Engineer: The target is a protein, or one domain of it, from a Staphylococcaceae bacteriophage: MKVDVKGIKEIEKYLDKKFSKKQMQRITDASLIVAGNKVVELLKKRMTVFEDTGATVDSIKLSEPKNINGTRTVQIHWTGKAGRQYVIHLNEFGRYDRGGNWVNTRGKGVIESALKTGREIYFKEVKRQLERAL

The starting design is a 64-residue minibinder: MSAEERALSDEEFEAELAESMRKSFRFRRRPLPSGEIEGVIYLGISLPREVIRRAFRRRALRRR

Co-folded model of the target and the binder:
């Protein structure tokens, strides 16, 4: 296909209309919410295996999208109980015990796995949203 | 077409997004006055419209 300068300008005008700043924020926020909900789901599943009471799991919440340092952002936050039971989410990679021996915590890798999944879901959802907006 | 106007493949688009997300998808811990620990995961993205235009230029041509 051969494209001249006028054809390129028409395409850019079309794309500017379809992907306005307002539309881009809407798409970004929707995609972040989908990814965030999946991250919440993953964290609940993984933390339920390691939590006795479920109180930490019940505290997991997804925030509304907002600007943080000029970037649309959602937050997933939770509170761990005081005492030894919160160790799982504190010791992502393991720890040394009092005898100097390395021990793997039961929650090792949970956060990194959730972040990886969140990135994958965001990629898929943002592509889907952009394709539908054309 | 100039190199600035070249369309991005799906793989190139994913690479652009992955780089942007690496700094913005992060985890923080914060001790609270109660002695509890707050965990926070940030999912943020800066997605430049120019990257989007390049990634979807060919699709836009087919849709017109």

What does the site look like?

Analyst: The binder's second strand pairs with a target strand along Arg72 to Gly80. Its first helix lies against target Phe123 and Lys127, its first strand reaches target Trp78 and Ile111, and its second helix meets the target helices carrying Phe19 and Leu130. All structures and effects are computed, not measured, with each effect resting on a prediction model's assessment of the interface.

Engineer: The starting design is our template, the best design so far. What's the verdict on L43E with R49Q? Binder Leu43, in the second strand, contacts target Ala35, Val74 and Ile76, while Arg49, in the second helix, forms a salt bridge with target Asp16.

Analyst: Unfavourable, with far weaker predicted binding. The mutant has no reliable placement, so its contacts can't be read. Burying a charge among nonpolar residues is a plausible cause, though losing the arginine may also matter.

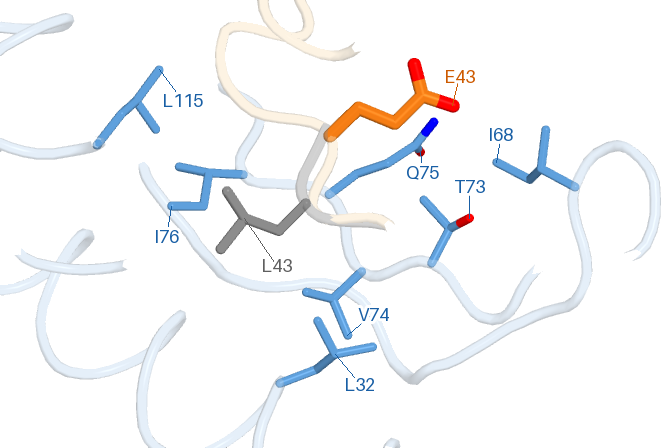
L43E near target Val74 and Ile76, with the old side chain gray, the new one orange and target residues blue. Here and below, any dashes link polar atoms that lie close in one sampled model; only those that persist from model to model count as bonds in the text.

Engineer: Could F27S with F56D boost binding? Phe27, in the binder's first strand, rests on target Trp78 and Ile111, and Phe56, in its second helix, on target Leu130 and Glu131.

Analyst: No, predicted binding falls sharply, and the binder's position becomes uncertain. Both substitutions replace a ring with a small polar group, probably stripping hydrophobic packing from separate patches.

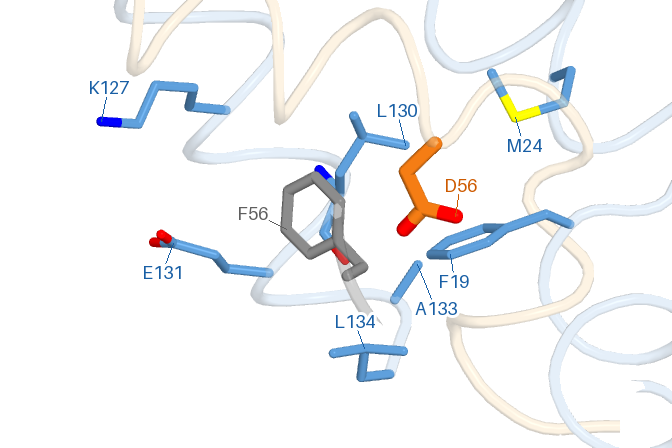
F56D laid onto the template's pose, near target Phe19, Leu130 and Glu131.

Engineer: Would R29F with R59Y be considered affinity-maturing? Binder Arg29, in the first strand, grazes target His89. Arg59, in the second helix, pairs with target Glu131.

Analyst: No, predicted affinity stays about flat, so the template stands. Phe29 meets target Tyr96, and Tyr59 keeps contact with target Leu134 without the salt bridge. Either that bridge is dispensable or new packing offsets its loss.

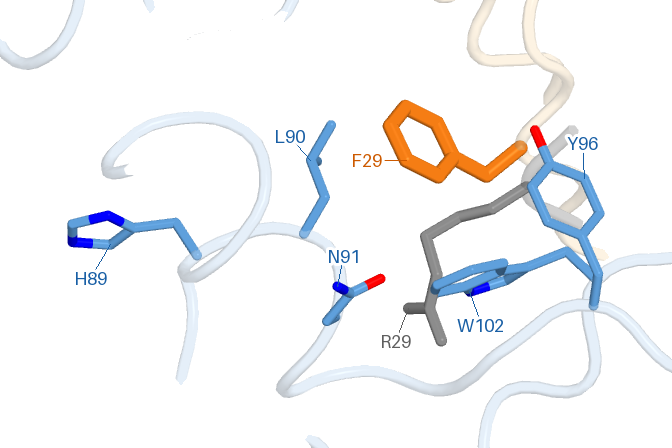
R29F near target His89 and Tyr96.

Engineer: What's the verdict on I37G with R49E? Ile37, in the binder's pairing strand, leans on target Tyr86, and Arg49 touches target Ser20, Lys21 and Met24 besides bridging to Asp16.

Analyst: Unfavourable, with much weaker modelled binding. Gly37 keeps the backbone hydrogen bond to target Gly80 but loses the packing, and Glu49 only brushes target Lys21 and Met24. A floppier strand and a reversed charge near target Asp16 could both contribute.

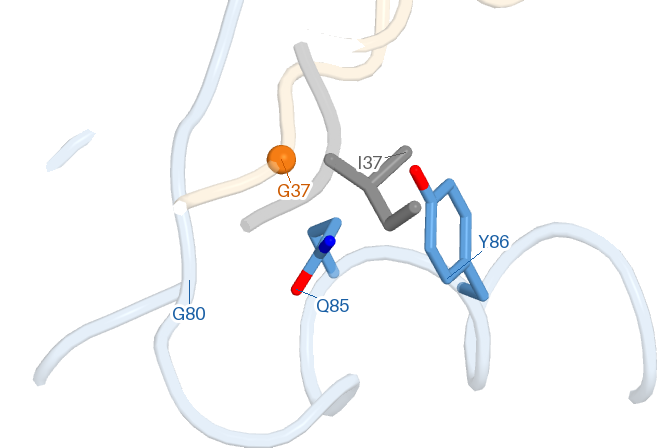
I37G near target Gly80 and Tyr86, with the old binder laid onto the new pose.

Engineer: Could E14D with R29Y strengthen binding? Glu14, in the binder's first helix, lies against target Phe123, and Arg29 skims target His89.

Analyst: No, binding is expected to stay level, and neither is kept. Asp14 adds a salt bridge to target Lys127 and Tyr29 settles against His89, while binder Arg63 loses a hydrogen bond. The changes may simply balance.

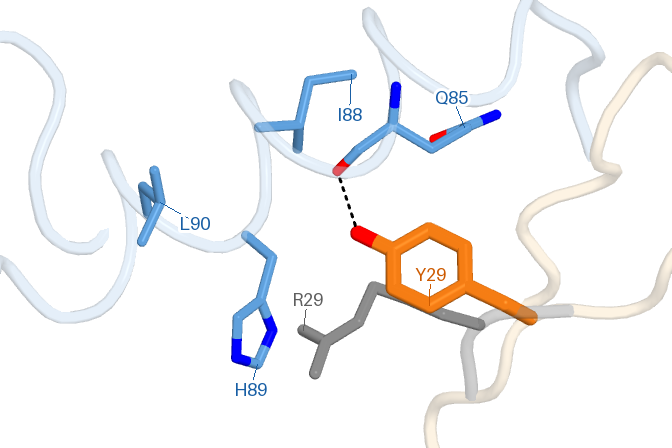
R29Y near target Ile88 and His89.

Engineer: Would D10S with R59I mature affinity? Binder Asp10, in the first helix, and Arg59 form salt bridges with target Lys127 and Glu131, respectively.

Analyst: No, the pair erodes predicted affinity. Ser10 finds no stable partner, Ile59 hardly reaches Glu131, and binder Arg53 loses its bridge to target Glu12. Since the Tyr59 mutant tolerates a missing bridge, the combined losses may be what matters.

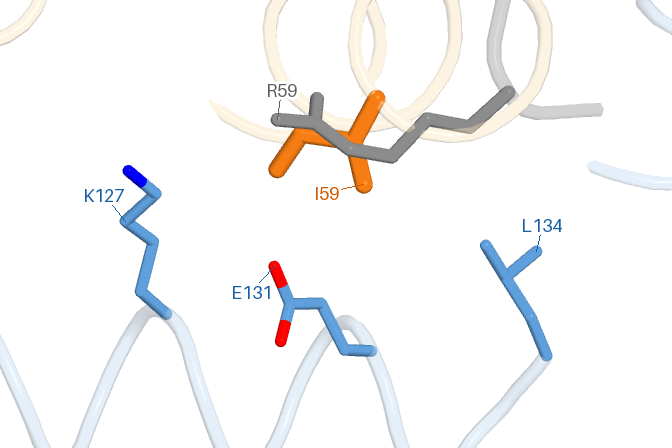
R59I near target Glu131 and Leu134.

Engineer: What's the verdict on F27M with R29K? Binder Phe27 covers target Trp78 and Ile111, while Arg29 has only its light touch on target His89.

Analyst: Unfavourable, with weaker computed binding. Met27 leaves that patch and merely grazes target His89 and Leu90, and Lys29 holds no lasting contact. Position 29 accepts other residues, so the lost ring is the likelier cause, though it isn't isolated.

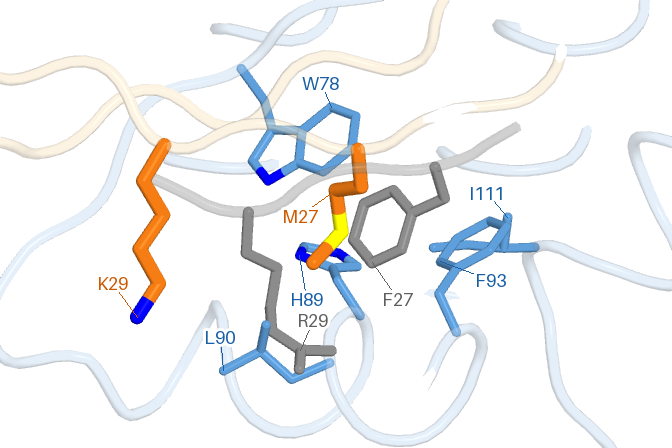
F27M and R29K near target Trp78, His89 and Ile111.

Engineer: Could S46D with R63Q boost binding? Ser46, in a binder loop, brushes target Thr71. Arg63, ending the second helix, hydrogen-bonds to the backbone of target Leu134.

Analyst: No, it's predicted to reduce binding. Asp46 remains peripheral, Gln63 touches Leu134 without the hydrogen bond, and binder Arg49 loses some packing. A positive side chain may suit this end of the target chain better.

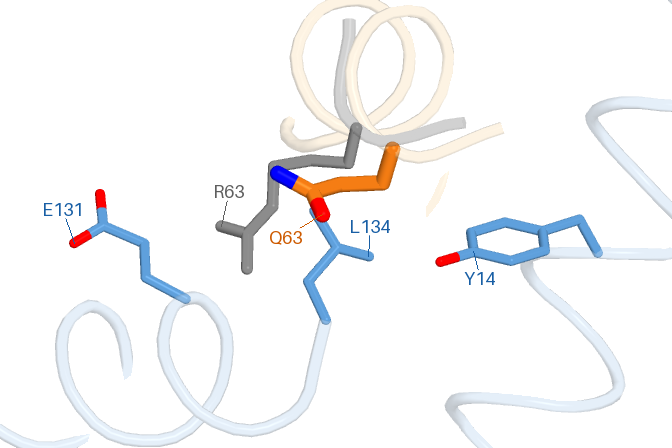
R63Q near target Tyr14 and Leu134.

Engineer: Would G39Y with I45L count as affinity-maturing? Both are in the binder's pairing strand. Gly39 makes only a backbone bond to target Trp78, and Ile45 contacts target Leu32 and Tyr122.

Analyst: Yes, predicted affinity matures, and this mutant becomes the template. Tyr39 keeps the backbone bond, lies against target Trp78, Gly80 and Tyr86, and hydrogen-bonds to the backbone of target Lys81. Leu45 touches target Thr28 and Leu32. The ring probably fills space that glycine leaves empty, though leucine may share the credit.

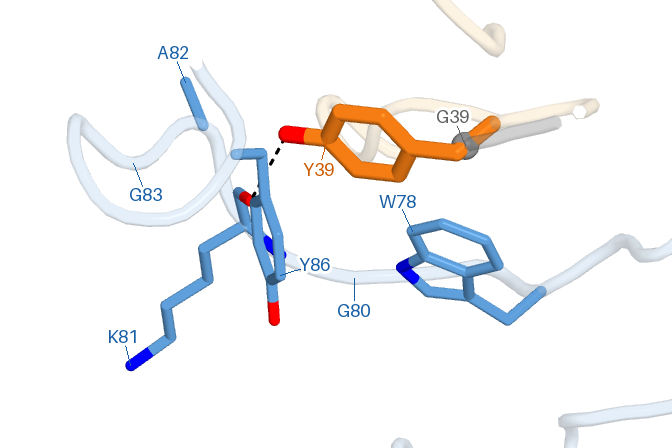
G39Y near target Trp78, Lys81 and Tyr86.

Engineer: What's the verdict on G44Y with L47I? Binder Gly44, in the same strand, lightly touches target Leu32, Thr71 to Thr73, and Tyr122. Leu47, in the following loop, contacts target Met24.

Analyst: Unfavourable, with weaker predicted binding. Tyr44 rests on both threonines and its backbone bonds to Tyr122, while Ile47 switches to target Val126. Binder Phe13 and Glu36 lose contacts, so the local gains may cost fit elsewhere.

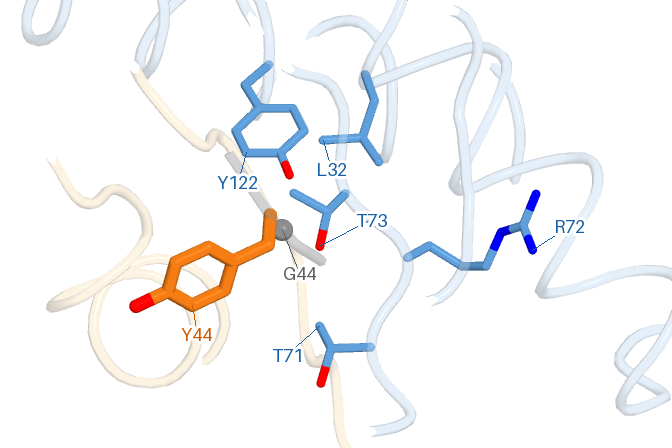
G44Y near target Thr71, Thr73 and Tyr122.

Engineer: Could F27W with L43S tighten binding? In this template, binder Phe27 contacts target Ile88 and Ile111, and Leu43 sits against target Val74.

Analyst: No, modelled binding drops greatly. Trp27 reaches target Phe93 and Leu115, and Ser43 keeps only the backbone bond. The binder shifts, and its Tyr39 loses much of its hold. Removing leucine's nonpolar bulk, enlarging the ring, or both may unseat the strand.

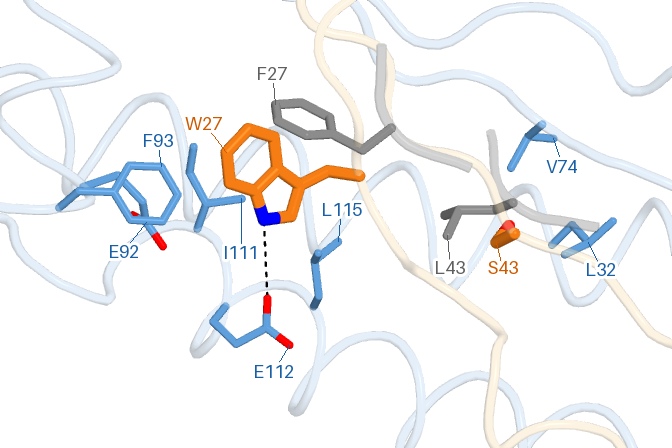
L43S and F27W near target Val74, Phe93 and Leu115.

Engineer: Would Y39I with R53H mature affinity? Binder Tyr39 spans target Trp78, Gly80 and Tyr86. Arg53, in the second helix, touches target Leu15 and bridges to Asp16.

Analyst: No, computed affinity erodes. Ile39 contacts target Trp78 and Phe93 but loses the hydrogen bonds, and His53 touches its old partners without the salt bridge. Weaker strand pairing and lost charge attraction are both plausible causes.

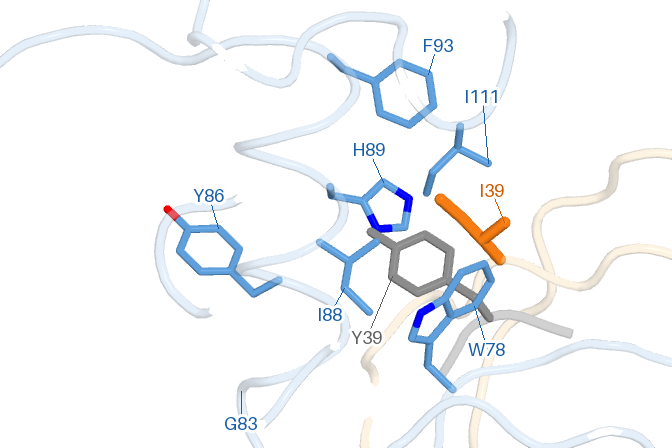
Y39I near target Trp78, Tyr86 and Phe93.

Engineer: What's the verdict on L17Y with Y39M? Leu17, in the binder's first helix, contacts target Phe123 and Val126, and Tyr39 bonds to the backbones of target Trp78 and Lys81.

Analyst: Unfavourable: predicted binding weakens. The pose moves, with Tyr17 bonding to the backbones of target Phe123 and Lys127. Met39 touches target Trp78, Ile88, His89 and Phe93 but gives up tyrosine's hydrogen bonds. A flexible chain may seat the strand less well than a ring.

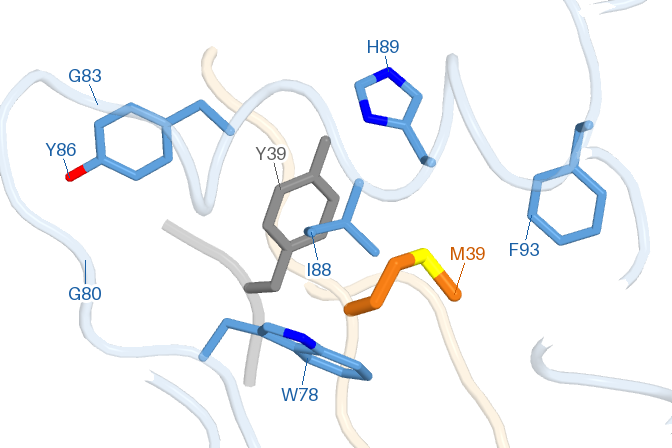
Y39M near target Trp78, His89 and Phe93.

Engineer: Could Y39F with R59K boost binding? Binder Tyr39 has that bond to target Lys81, and Arg59 bridges to target Glu131 and touches Leu134.

Analyst: No, binding is predicted to stay level, so the template is unchanged. Phe39 preserves the strand pairing and contact with target Trp78 and Gly80, and Lys59 preserves the bridge. The Lys81 bond disappears, suggesting that the ring matters more than its hydroxyl.

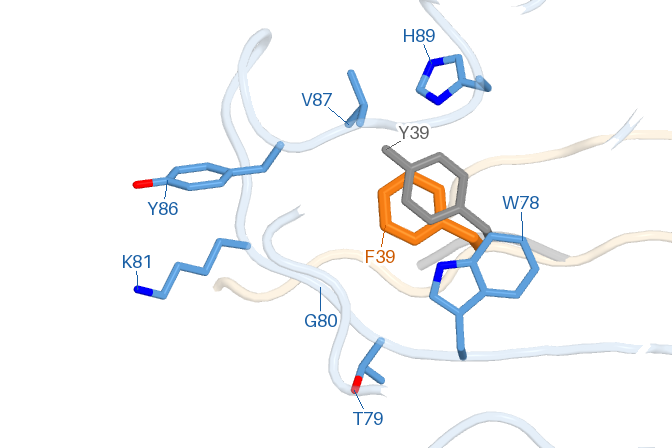
Y39F near target Trp78, Gly80 and Lys81.

Engineer: Would S24N with R57E be affinity-maturing? Ser24, in the binder's first helix, grazes target Thr71. Arg57, in the second, now only skims target Ile8, Ile11, Glu12 and Leu15.

Analyst: Yes, modelled affinity improves, and both substitutions join the template. Asn24 still hardly touches Thr71, Glu57 rests on Leu15, and binder Phe25 gains contact with target Gly118 and Arg119. Other contacts are lost, and the pattern doesn't clearly explain the gain.

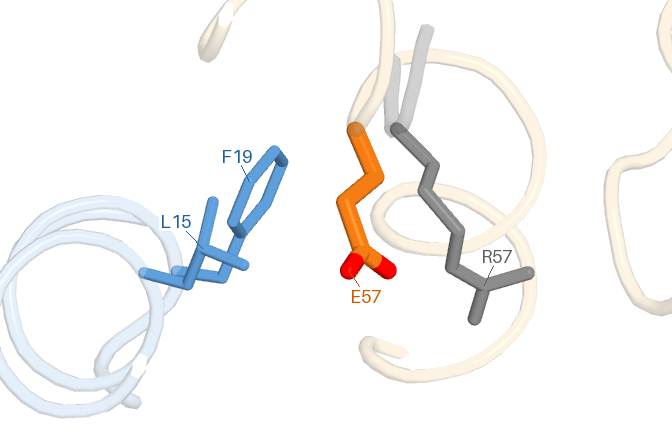
R57E near target Leu15 and Phe19, with the old binder laid onto the new pose.

Engineer: What's the verdict on I52F with F56A? In the binder's second helix, Ile52 contacts target Phe19 and Met24, and Phe56 spans target Phe19, Leu130, Glu131 and Leu134.

Analyst: Unfavourable, with weaker expected binding. Phe52 adds Leu130 to its partners, but Ala56 retains only Phe19. A ring placed one turn earlier apparently can't replace the one removed.

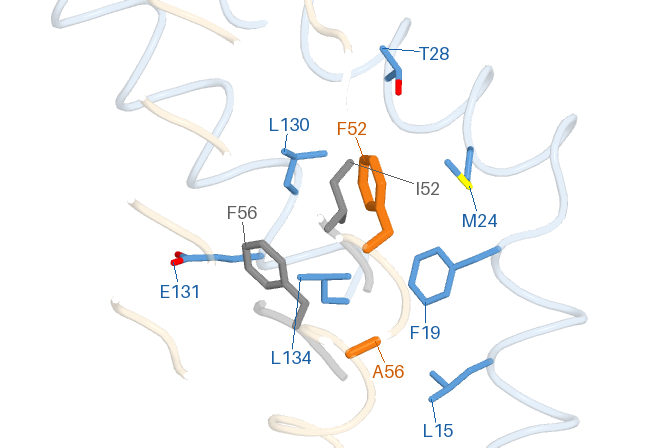
I52F and F56A near target Phe19, Met24 and Leu130.

Engineer: Could I52F boost binding alongside V40T? Val40, in the binder's pairing strand, touches target Gln75, and Ile52 again starts against target Phe19 and Met24.

Analyst: No, predicted binding declines. Thr40 gains a hydrogen bond to target His77 and Phe52 reaches target Leu130 and Leu134, but binder Met21, Phe25 and Arg53 each lose a contact. The larger ring may disturb how the helices sit.

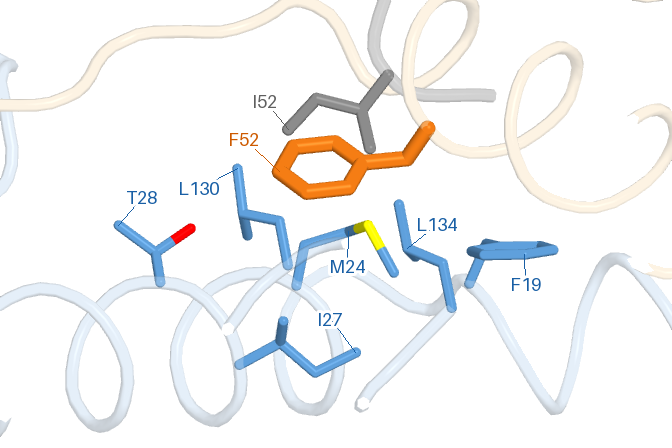
I52F near target Phe19, Leu130 and Leu134.

Engineer: Would I52F with R59N mature affinity? Binder Ile52 has those same partners, and Arg59 lies against target Glu131 and Leu134.

Analyst: No, it erodes computed affinity. Phe52 adds target Ile27 and Leu134, and Asn59 bonds to the backbone of Glu131, but binder Phe56 loses target Leu130 and Glu131. Every mutant carrying Phe52 fares worse, which suggests crowding, although that substitution never appears alone.

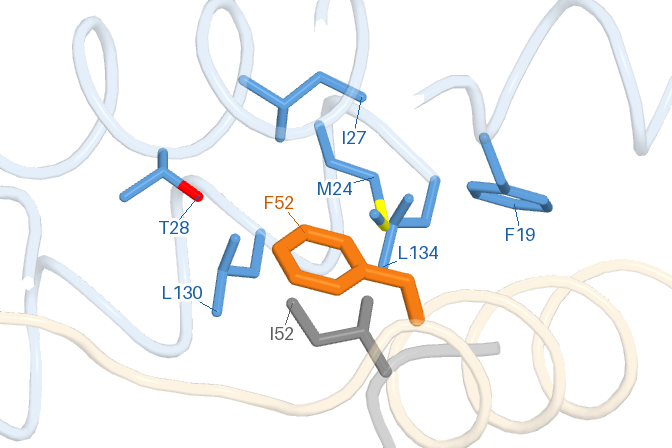
I52F near target Met24, Ile27 and Leu134.

Engineer: What's the verdict on E14Y with L43V? Binder Glu14 touches target Phe123 and now bridges to Lys127, while Leu43 contacts target Ile76 and Tyr122.

Analyst: Unfavourable, with far weaker predicted binding. Tyr14 keeps the packing without the bridge, Val43 trades target Ile76 for Val74, and binder Phe56 loses contacts. Valine may be too short for this spot, though the lost charge could contribute.

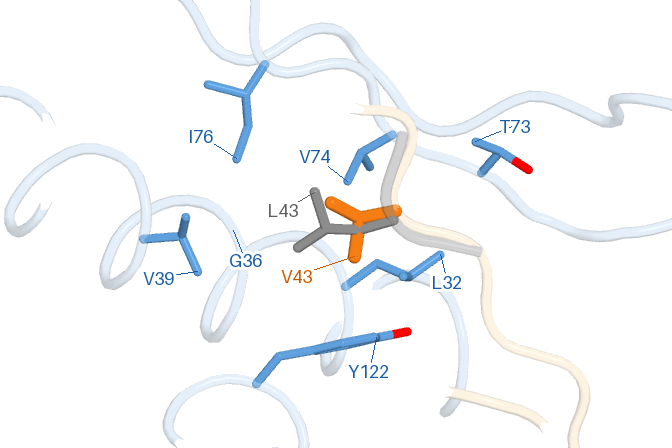
L43V near target Val74, Ile76 and Tyr122.

Engineer: Which design comes out best overall?

Analyst: The template carrying S24N, G39Y, I45L and R57E, predicted to bind far better than the start: MSAEERALSDEEFEAELAESMRKNFRFRRRPLPSGEIEYVIYLGLSLPREVIRRAFERRALRRR

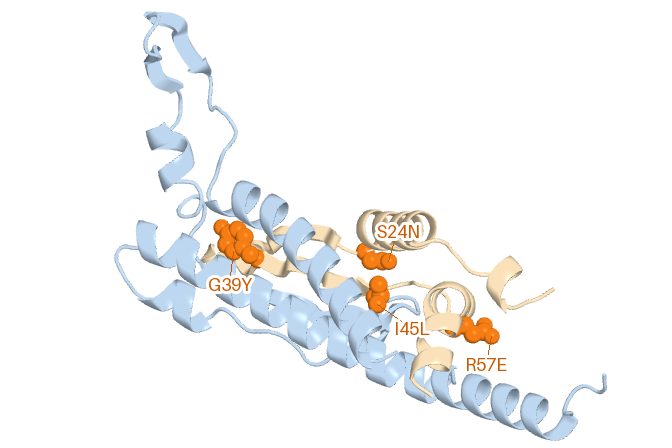
The final complex, with the target pale blue, the binder pale orange and side chains that differ from the start as orange spheres.

Engineer: What does this target want from a binder?

Analyst: The predictions favour a strand paired along target Arg72 to Gly80, with hydrophobic side chains supporting the backbone bonds. On the binder, that means Ile37, an aromatic ring at 39 against target Trp78, Ile41, and leucines at 43 and 45 around a small Gly44. Binder Phe27 covers target Trp78 and Ile111, while Met21 and Phe25 lie against target Arg119 and Tyr122.

In the second helix, they favour a moderately sized Ile52 beside an aromatic Phe56, over the patch containing target Phe19 and Leu130. Complementary charges border these patches: acidic residues at binder 10 and 14 face target Lys127, arginines at 49 and 53 lie near target Asp16 and Phe19, and binder Arg63 meets the target's chain end.

Substitutions come in pairs, so preferences at single positions are inferences. Still, the predictions argue against shorter or polar residues at binder 43, replacing Phe27 or Phe56, losing the ring at 39, adding one at 52, or removing the positive charge at 49. They also caution against new local contacts that come at the expense of strand pairing.